# A nanobody against the PNKP phosphatase domain

The target, a polynucleotide kinase (PNKP) phosphatase domain-containing protein: MVVIFDLDGTLANIEHRRHLVTNGNHNWDKFYEECVNDTPNVPVMMIYKILQKQNDTTMAILSGRSEVVRKQTEDWLDTNFIKYDILKMRPENDYTPDEELKRKWMIEISNREMIFCVFDDRQKVVDMWRQEGLCCFQVAKVDF

The starting nanobody: EVQLVESGGGLVQAGGSLRLSCVASGITYPLYFMAWYRQPPGNERDWVATIKDDDTRYADSVKGRFTVSRDNAKNTLYLQMNSLEPEDTATYYCWDFYSAIWGQGTLVTVSS

This is the structural model for those sequences.
Amino acid sequence: MVVIFDLDGTLANIEHRRHLVTNGNHNWDKFYEECVNDTPNVPVMMIYKILQKQNDTTMAILSGRSEVVRKQTEDWLDTNFIKYDILKMRPENDYTPDEELKRKWMIEISNREMIFCVFDDRQKVVDMWRQEGLCCFQVAKVDF
Amino acid sequence: EVQLVESGGGLVQAGGSLRLSCVASGITYPLYFMAWYRQPPGNERDWVATIKDDDTRYADSVKGRFTVSRDNAKNTLYLQMNSLEPEDTATYYCWDFYSAIWGQGTLVTVSS
């Protein structure tokens, strides 16, 4: 079975760096670099590890986070002992909305029947997962 | 209630060493998954080191100089800091993965 997890706001807490790109700030370079300092979202991480131990389970991480920070993202996953089978990140200069990008990746990575469930936080993306007929657990209600 | 209390901070000259302690109270489980973070004056909190079971991970800026360890009989996490540099000046915090709790912090000042 395939289990899909979002990263920002789902596995990773990002509030400590949100201020770098809000309230008139545009320090995107530092915002991306700070991802290595995210704390894990403990309840979500515990569920991730439980599901990963099930037989024949593929762990897929699908993130709207830019490929420019793939190294930092992989380091963060290793630092927090998060093993994965699939990591999809937004290609550089790809401005496709998250829900469309993740729908595309869903089709690329598996047959829909093999997808057991999805964990995500962003409402537009959660709506897309449910419209595709998947069981989606919304970690926290986020509307942007 | 789980509480984490850091100690061992202070003023030290560059090239010196310090050992930080983080004592956990109110826990009913071993300290198998813990981390150290630091917050330099006027800056964001940075990850320093993580320990899970016998596995350790270190930020590039501290590799080879810092060592994280624990003594579960004393419910204590340690950070041994060697070859200290002025850039290591920060308030150091411990973090417990299972409780998701921060300690209060201990200040380390490294003078040049």
């Amino acid at each position: 079975m395939v289990v899909i997890f979002d990263l920002d706001g789902t596995l990773a807490n990002i509030e400590h760096r949100r201020h770098l790109v809000t309230n008139g700030n545009h320090n995107w370079d530092k915002f991306y670099e700070e991802c290595v300092n995210d704390t894990p979202n403990v309840p979500v991480m515990m569920i991730y590890k439980i599901l990963q131990k099930q037989n024949d389970t593929t762990m897929a991480i699908l993130s709207g986070r830019s490929e420019v920070v793939r190294k930092q993202t992989e380091d963060w996953l290793d630092t927090n002992f998060i093993k994965y089978d699939i990591l999809k990140m937004r290609p550089e200069n790809d401005y496709t909305p998250d829900e469309e990008l993740k729908r595309k990746w869903m089709i690329e990575i598996s047959n829909r029947e093999m997808i057991f469930c999805v964990f995500d936080d962003r409402q537009k993306v959660v709506d897309m997962w449910r419209q595709e007929g998947l069981c989606c657990f919304q970690v926290a209600k986020v509307d942007f | 209630e789980v509480q984490l209390v850091e100690s061992g901070g202070g003023l030290v000259q560059a090239g010196g060493s310090l050992r930080l302690s983080c004592v956990a109270s109110g826990i009913t489980y071993p300290l198998y998954f813990m981390a150290w973070y630091r917050q330099p004056p006027g800056n964001e909190r940075d990850w320093v080191a993580t320990i899970k079971d016998d596995d350790t991970r270190y930020a590039d800026s501290v590799k080879g100089r810092f060592t994280v360890s624990r003594d579960n009989a004393k419910n204590t996490l340690y950070l041994q800091m060697n070859s200290l540099e002025p850039e290591d000046t920060a308030t150091y915090y411990c973090w417990d993965f299972y409780s998701a709790i921060w300690g209060q912090g201990t200040l380390v000042t490294v003078s040049s």

The site spans target helix residues H19, E34, V36, N37, V42, M45, D78, T79 and N80, and loop residues H16, D38, T39, P40 and F81. Numbering is sequential along each chain, not an antibody scheme. Every structure and effect on binding here comes from computation, not experiment. Each variant is compared with the parent sequence, the best design up to that point.

## The binder's CDR3 and CDR1 loops

Is the variant with F97Y and Y98V predicted to bind more tightly than the parent sequence?

Result: Yes, more tightly. F97 lies against target P40, V42 and M45; Y97 keeps P40 and hydrogen-bonds to target N80. V98 gives up the tyrosine's contact with target M46 and only grazes V42, while binder K52 nears the like-charged target K49. Neither replacement can be credited alone, and both carry forward.

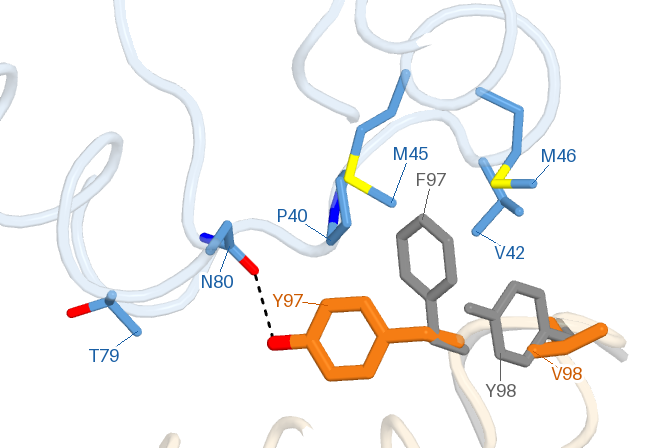
F97Y and Y98V near target P40, V42, M46 and N80, with old side chains gray, new ones orange and target residues blue. Only one of the repeated predictions is pictured each time, with dashes for its possible hydrogen bonds; some don't hold up in repeat predictions, and the text doesn't count them.

Would Y97M make predicted binding worse or better?

Result: Worse. Methionine touches target P40 and V42 but cannot reproduce the hydrogen bond to N80, and binder E44 stops packing against target H19. A flexible chain probably fits less well than a flat ring, so Y97 stays.

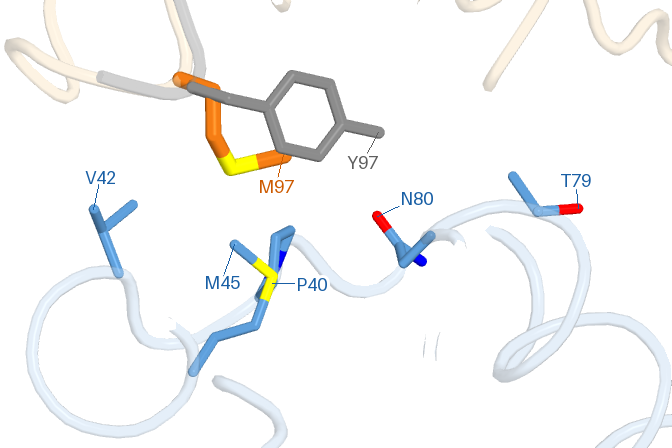
Y97M near target P40, V42 and N80.

Is the Y32D variant expected to keep, gain or lose binding?

Result: Likely to gain binding. Neither residue touches the target consistently, so contacts do not explain the gain. D32 joins the parent sequence.

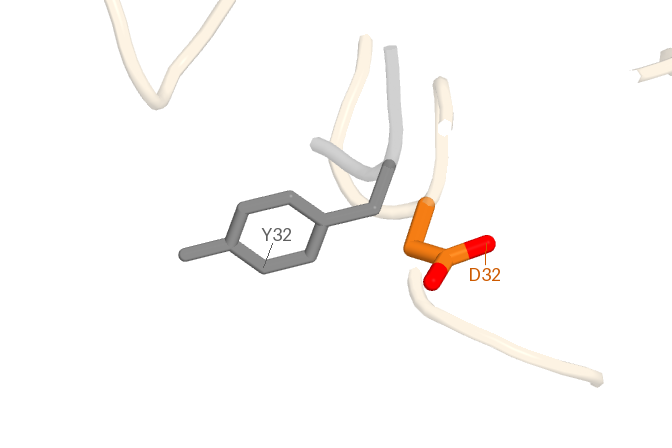
Y32D, with no target residue close enough to draw.

## Around target F81

Is predicted binding enhanced by D55Y?

Result: No, diminished. Aspartate and tyrosine both rest against target F81, so the contacts offer no clear reason. This CDR2 position may prefer an acid or a less bulky side chain. D55 stays.

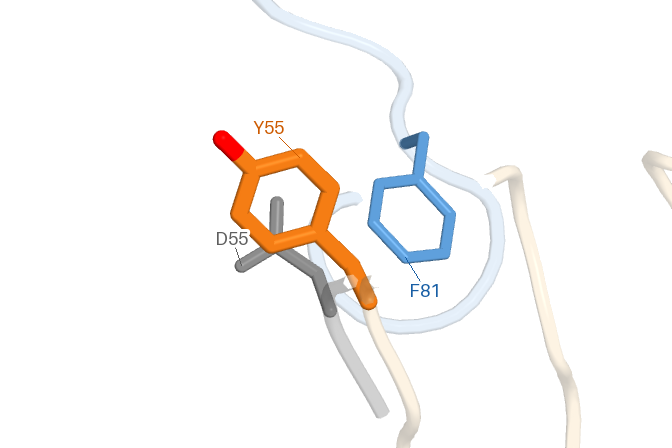
D55Y beside target F81.

If F33A and Y97F were made together, would predicted binding suffer?

Result: Yes, greatly. Alanine still reaches target F81, though with far less surface than a ring. F97 touches target P40 and N80 but lacks the hydroxyl for hydrogen bonding, and binder R57 no longer packs against target D78 or F81. The blame cannot be divided, and both replacements are dropped.

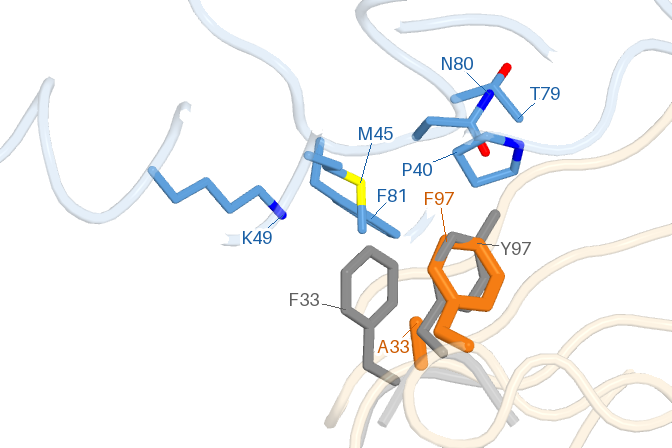
F33A and Y97F near target P40, N80 and F81.

Does F33K strengthen or weaken the modelled complex?

Result: Weakens it sharply. F33, in CDR1, sits against target F81, whereas the lysine variant has no reliable docked arrangement. A positive charge plausibly suits this nonpolar spot poorly, especially with target K49 nearby. F33 stays.

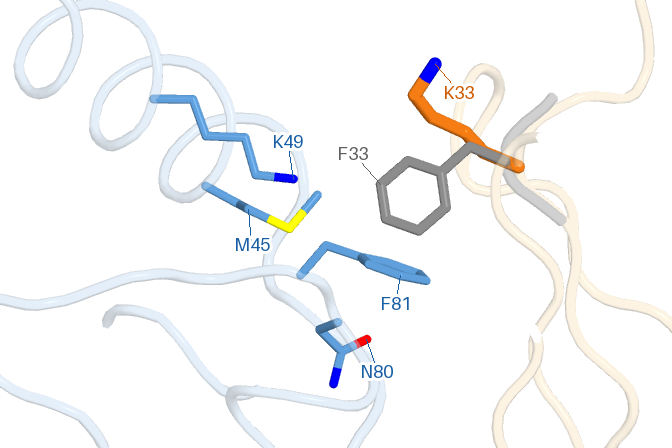
F33K near target M45, K49 and F81.

Is the D55E variant predicted to bind more tightly than the parent sequence?

Result: No, binding is essentially unchanged. Glutamate keeps both the negative charge and the contact with target F81, so the extra length appears tolerated. The parent sequence retains D55.

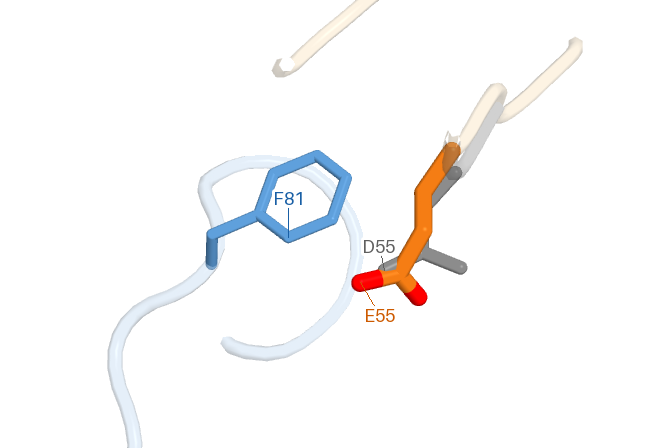
D55E beside target F81.

Would F33N make the binder's expected binding worse or better?

Result: Much worse. With a small polar amide replacing the ring that meets target F81, the binder cannot be placed with confidence. An unwelcome charge is therefore unlikely to be the whole problem at this position. F33 stays.

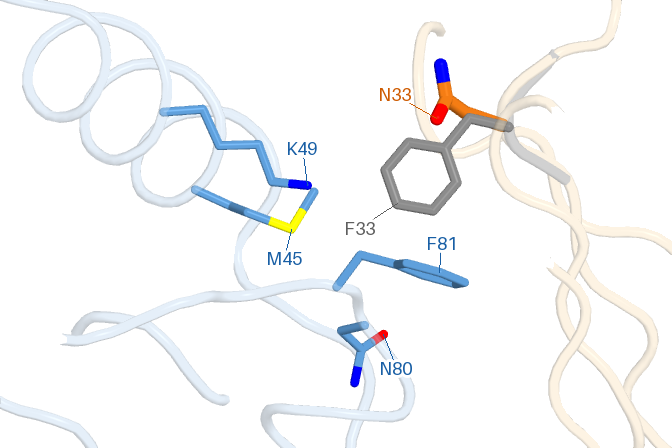
F33N laid onto the earlier design's pose, near target M45, N80 and F81.

Is the F33V variant expected to keep, gain or lose binding?

Result: Likely to lose a great deal. Valine is nonpolar and still touches target F81, but binder R57 loses its packing against target D78. Hydrophobicity alone seems insufficient without the ring's size and shape, and F33 remains.

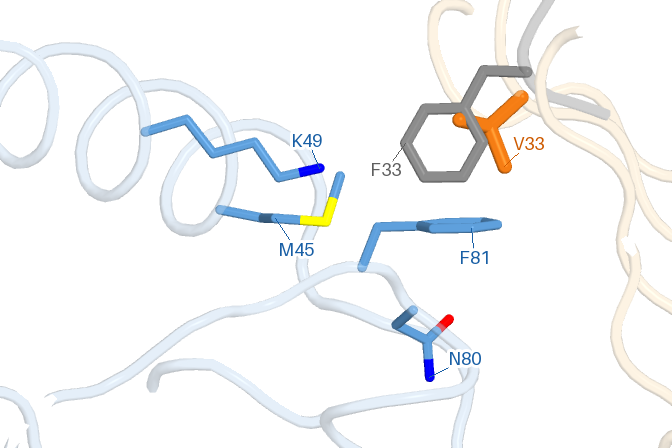
F33V near target M45, N80 and F81.

Is predicted binding enhanced by F33S together with Y97V?

Result: No, greatly diminished. Serine loses target F81, and valine trades the tyrosine's contacts with P40 and N80 for a faint touch on V42 and M45. Binder R57 and A100 also lose packing against target D78 and V42, respectively. Removing two rings probably leaves the interface underfilled, and neither replacement is kept.

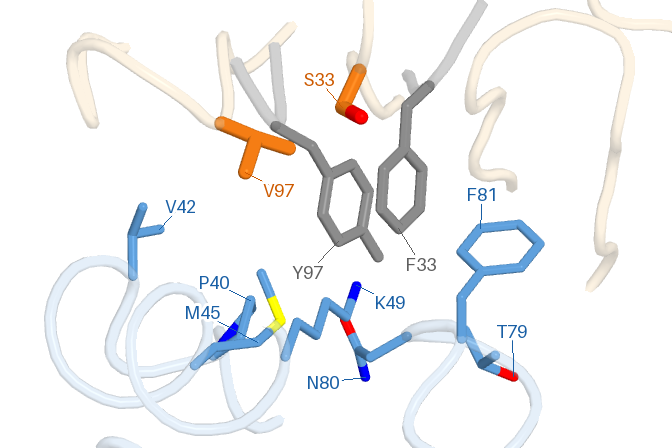
F33S and Y97V near target P40, V42, N80 and F81.

If F33T and Y97P were made, would modelled binding suffer?

Result: Yes, severely. The rings that meet target F81, P40 and N80 are gone, and no dependable pose emerges. Proline may also distort CDR3, but its effect is not isolated. The parent sequence stands.

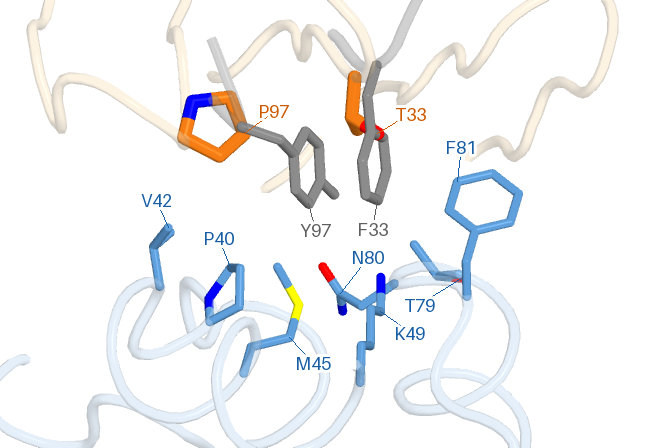
F33T and Y97P near target P40, N80 and F81.

## Around target T39, P40 and V42

Does W95I strengthen or weaken the predicted complex?

Result: Strengthens it. In the parent sequence, this CDR3 tryptophan lies against target P40 and V42; isoleucine merely brushes T39. Binder F33 now adds target P40, V42 and M45 to its contacts, suggesting that the smaller neighbour lets its ring settle onto this nonpolar patch. The gain comes despite losing the hydrogen bond from binder Y97 to target N80, and the packing of binder Y37 and R57 against target T39 and D78. I95 carries forward.

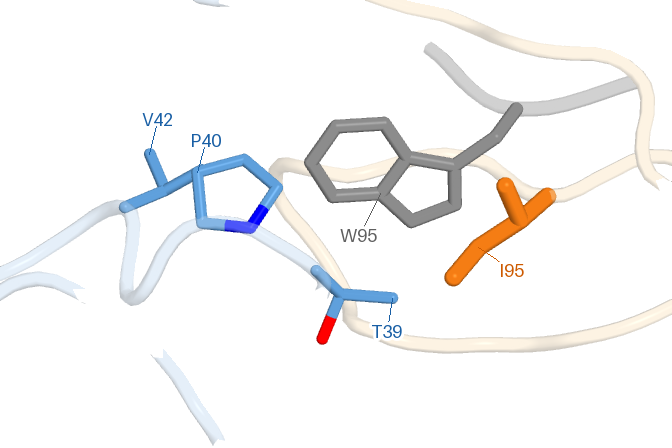
W95I near target T39, P40 and V42.

Is the I95E variant predicted to bind more tightly than the parent sequence?

Result: No; binding is far weaker. Both side chains only skim target T39, although binder Y37 loses its contact with target N37. The likely cost is a charge partly shielded from water beside a nonpolar patch. I95 stays.

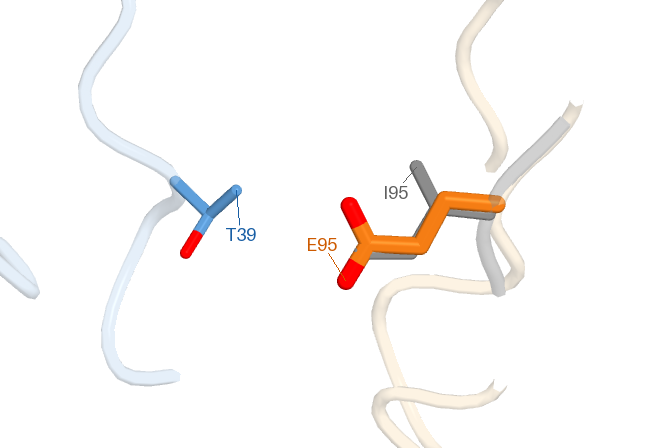
I95E beside target T39.

Would F33L with Y97A make predicted binding worse or better?

Result: Much worse. In the parent sequence, F33 covers target P40, V42, M45 and F81, while Y97 meets T39 and P40. The variant has no trustworthy pose. Lost ring surface is a plausible cause, though leucine cannot be judged apart from alanine. Both are discarded.

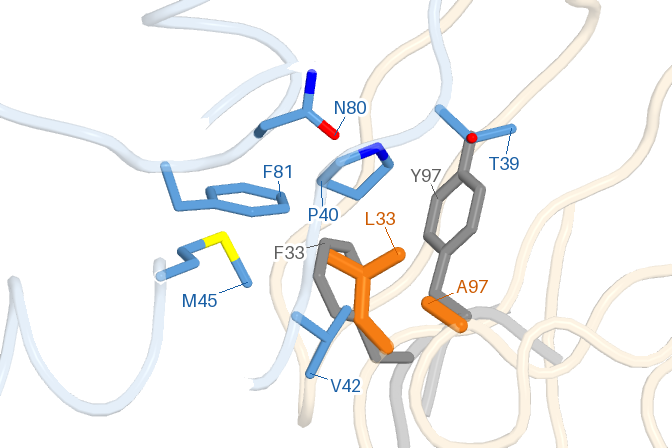
F33L and Y97A near target T39, P40, M45 and F81.

Is the Y97Q variant expected to keep, gain or lose binding?

Result: Likely to lose binding. Glutamine keeps target P40 but not T39, which binder Y37 now touches. As with methionine, a flexible chain seems a poor substitute for the ring. Y97 stays.

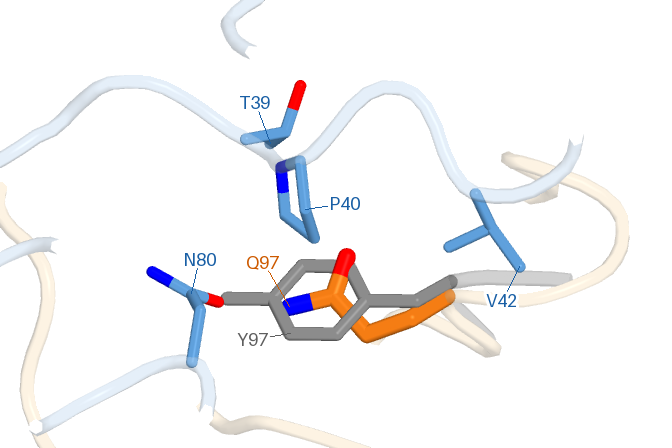
Y97Q near target T39 and P40.

Is modelled binding enhanced by combining F33N and D55F?

Result: No, greatly diminished. Both original residues touch target F81, and the variant cannot be docked confidently. F33N does similar damage alone in an earlier parent sequence, so a ring at position 55 apparently cannot make up for it. Neither replacement is kept.

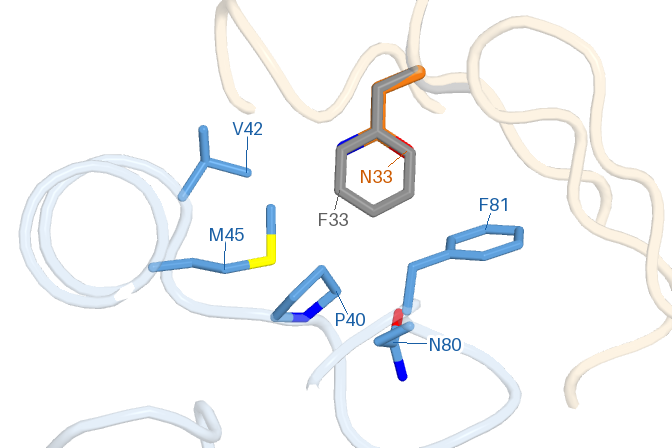
F33N from this variant, laid onto the earlier design's pose near target P40, V42, M45 and F81.

If F33P and V98W were made, would predicted binding suffer?

Result: Yes, it would suffer. Of the phenylalanine's contacts, proline retains only a slight one with target M45. Tryptophan lies against target V42 and M46, where valine only grazes V42. That may explain why the loss is milder than with other F33 replacements, but no variant separates the two effects. The parent sequence is retained.

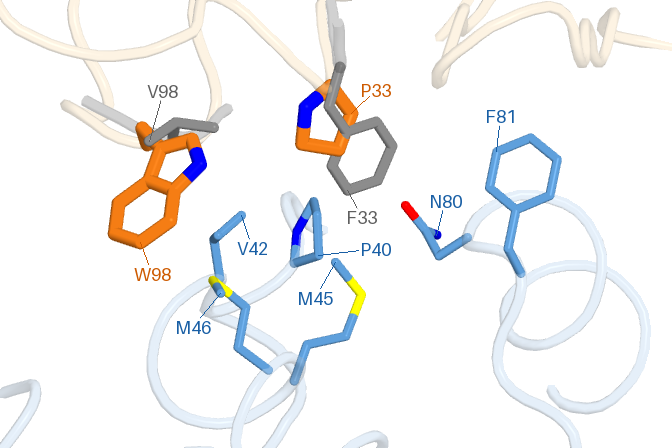
F33P and V98W near target V42, M45, M46 and F81.

## What this target wants from a binder

The best design carries Y32D, W95I, F97Y and Y98V. It is predicted to bind far better than the starting nanobody, with a confidently modelled interface.

Its sequence: EVQLVESGGGLVQAGGSLRLSCVASGITYPLDFMAWYRQPPGNERDWVATIKDDDTRYADSVKGRFTVSRDNAKNTLYLQMNSLEPEDTATYYCIDYVSAIWGQGTLVTVSS

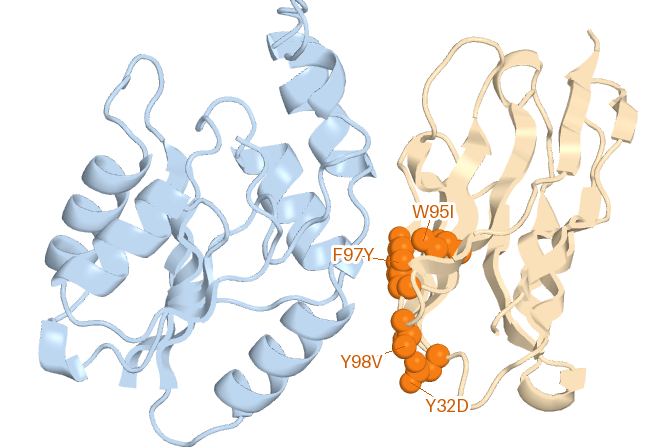
The final complex, with the target pale blue, the binder pale orange and side chains that differ from the start as orange spheres.

The predictions favor phenylalanine at binder position 33, spanning target P40, V42, M45 and F81, and tyrosine at 97, against target T39 and P40, even without its hydrogen bond. At 95 they favor a compact nonpolar residue such as isoleucine, which seems to leave room for F33. Either acid suits 55. Aspartate at 32 helps for reasons the contacts leave open, and valine at 98 is supported only alongside F97Y.

Other contacts persist but are untested by replacement. Binder R57 forms a salt bridge with target D78 and packs against T79 and F81, and binder E44 hydrogen-bonds to target H19. Binder D46 and the W47 backbone hydrogen-bond to target N37, although D46 lies near the like-charged target E34. Binder Y37, K52 and W102 rest against target N37, F81 and T39, respectively.

The predictions argue against small, polar or charged residues at 33, flexible chains at 97, glutamate at 95 and tyrosine at 55.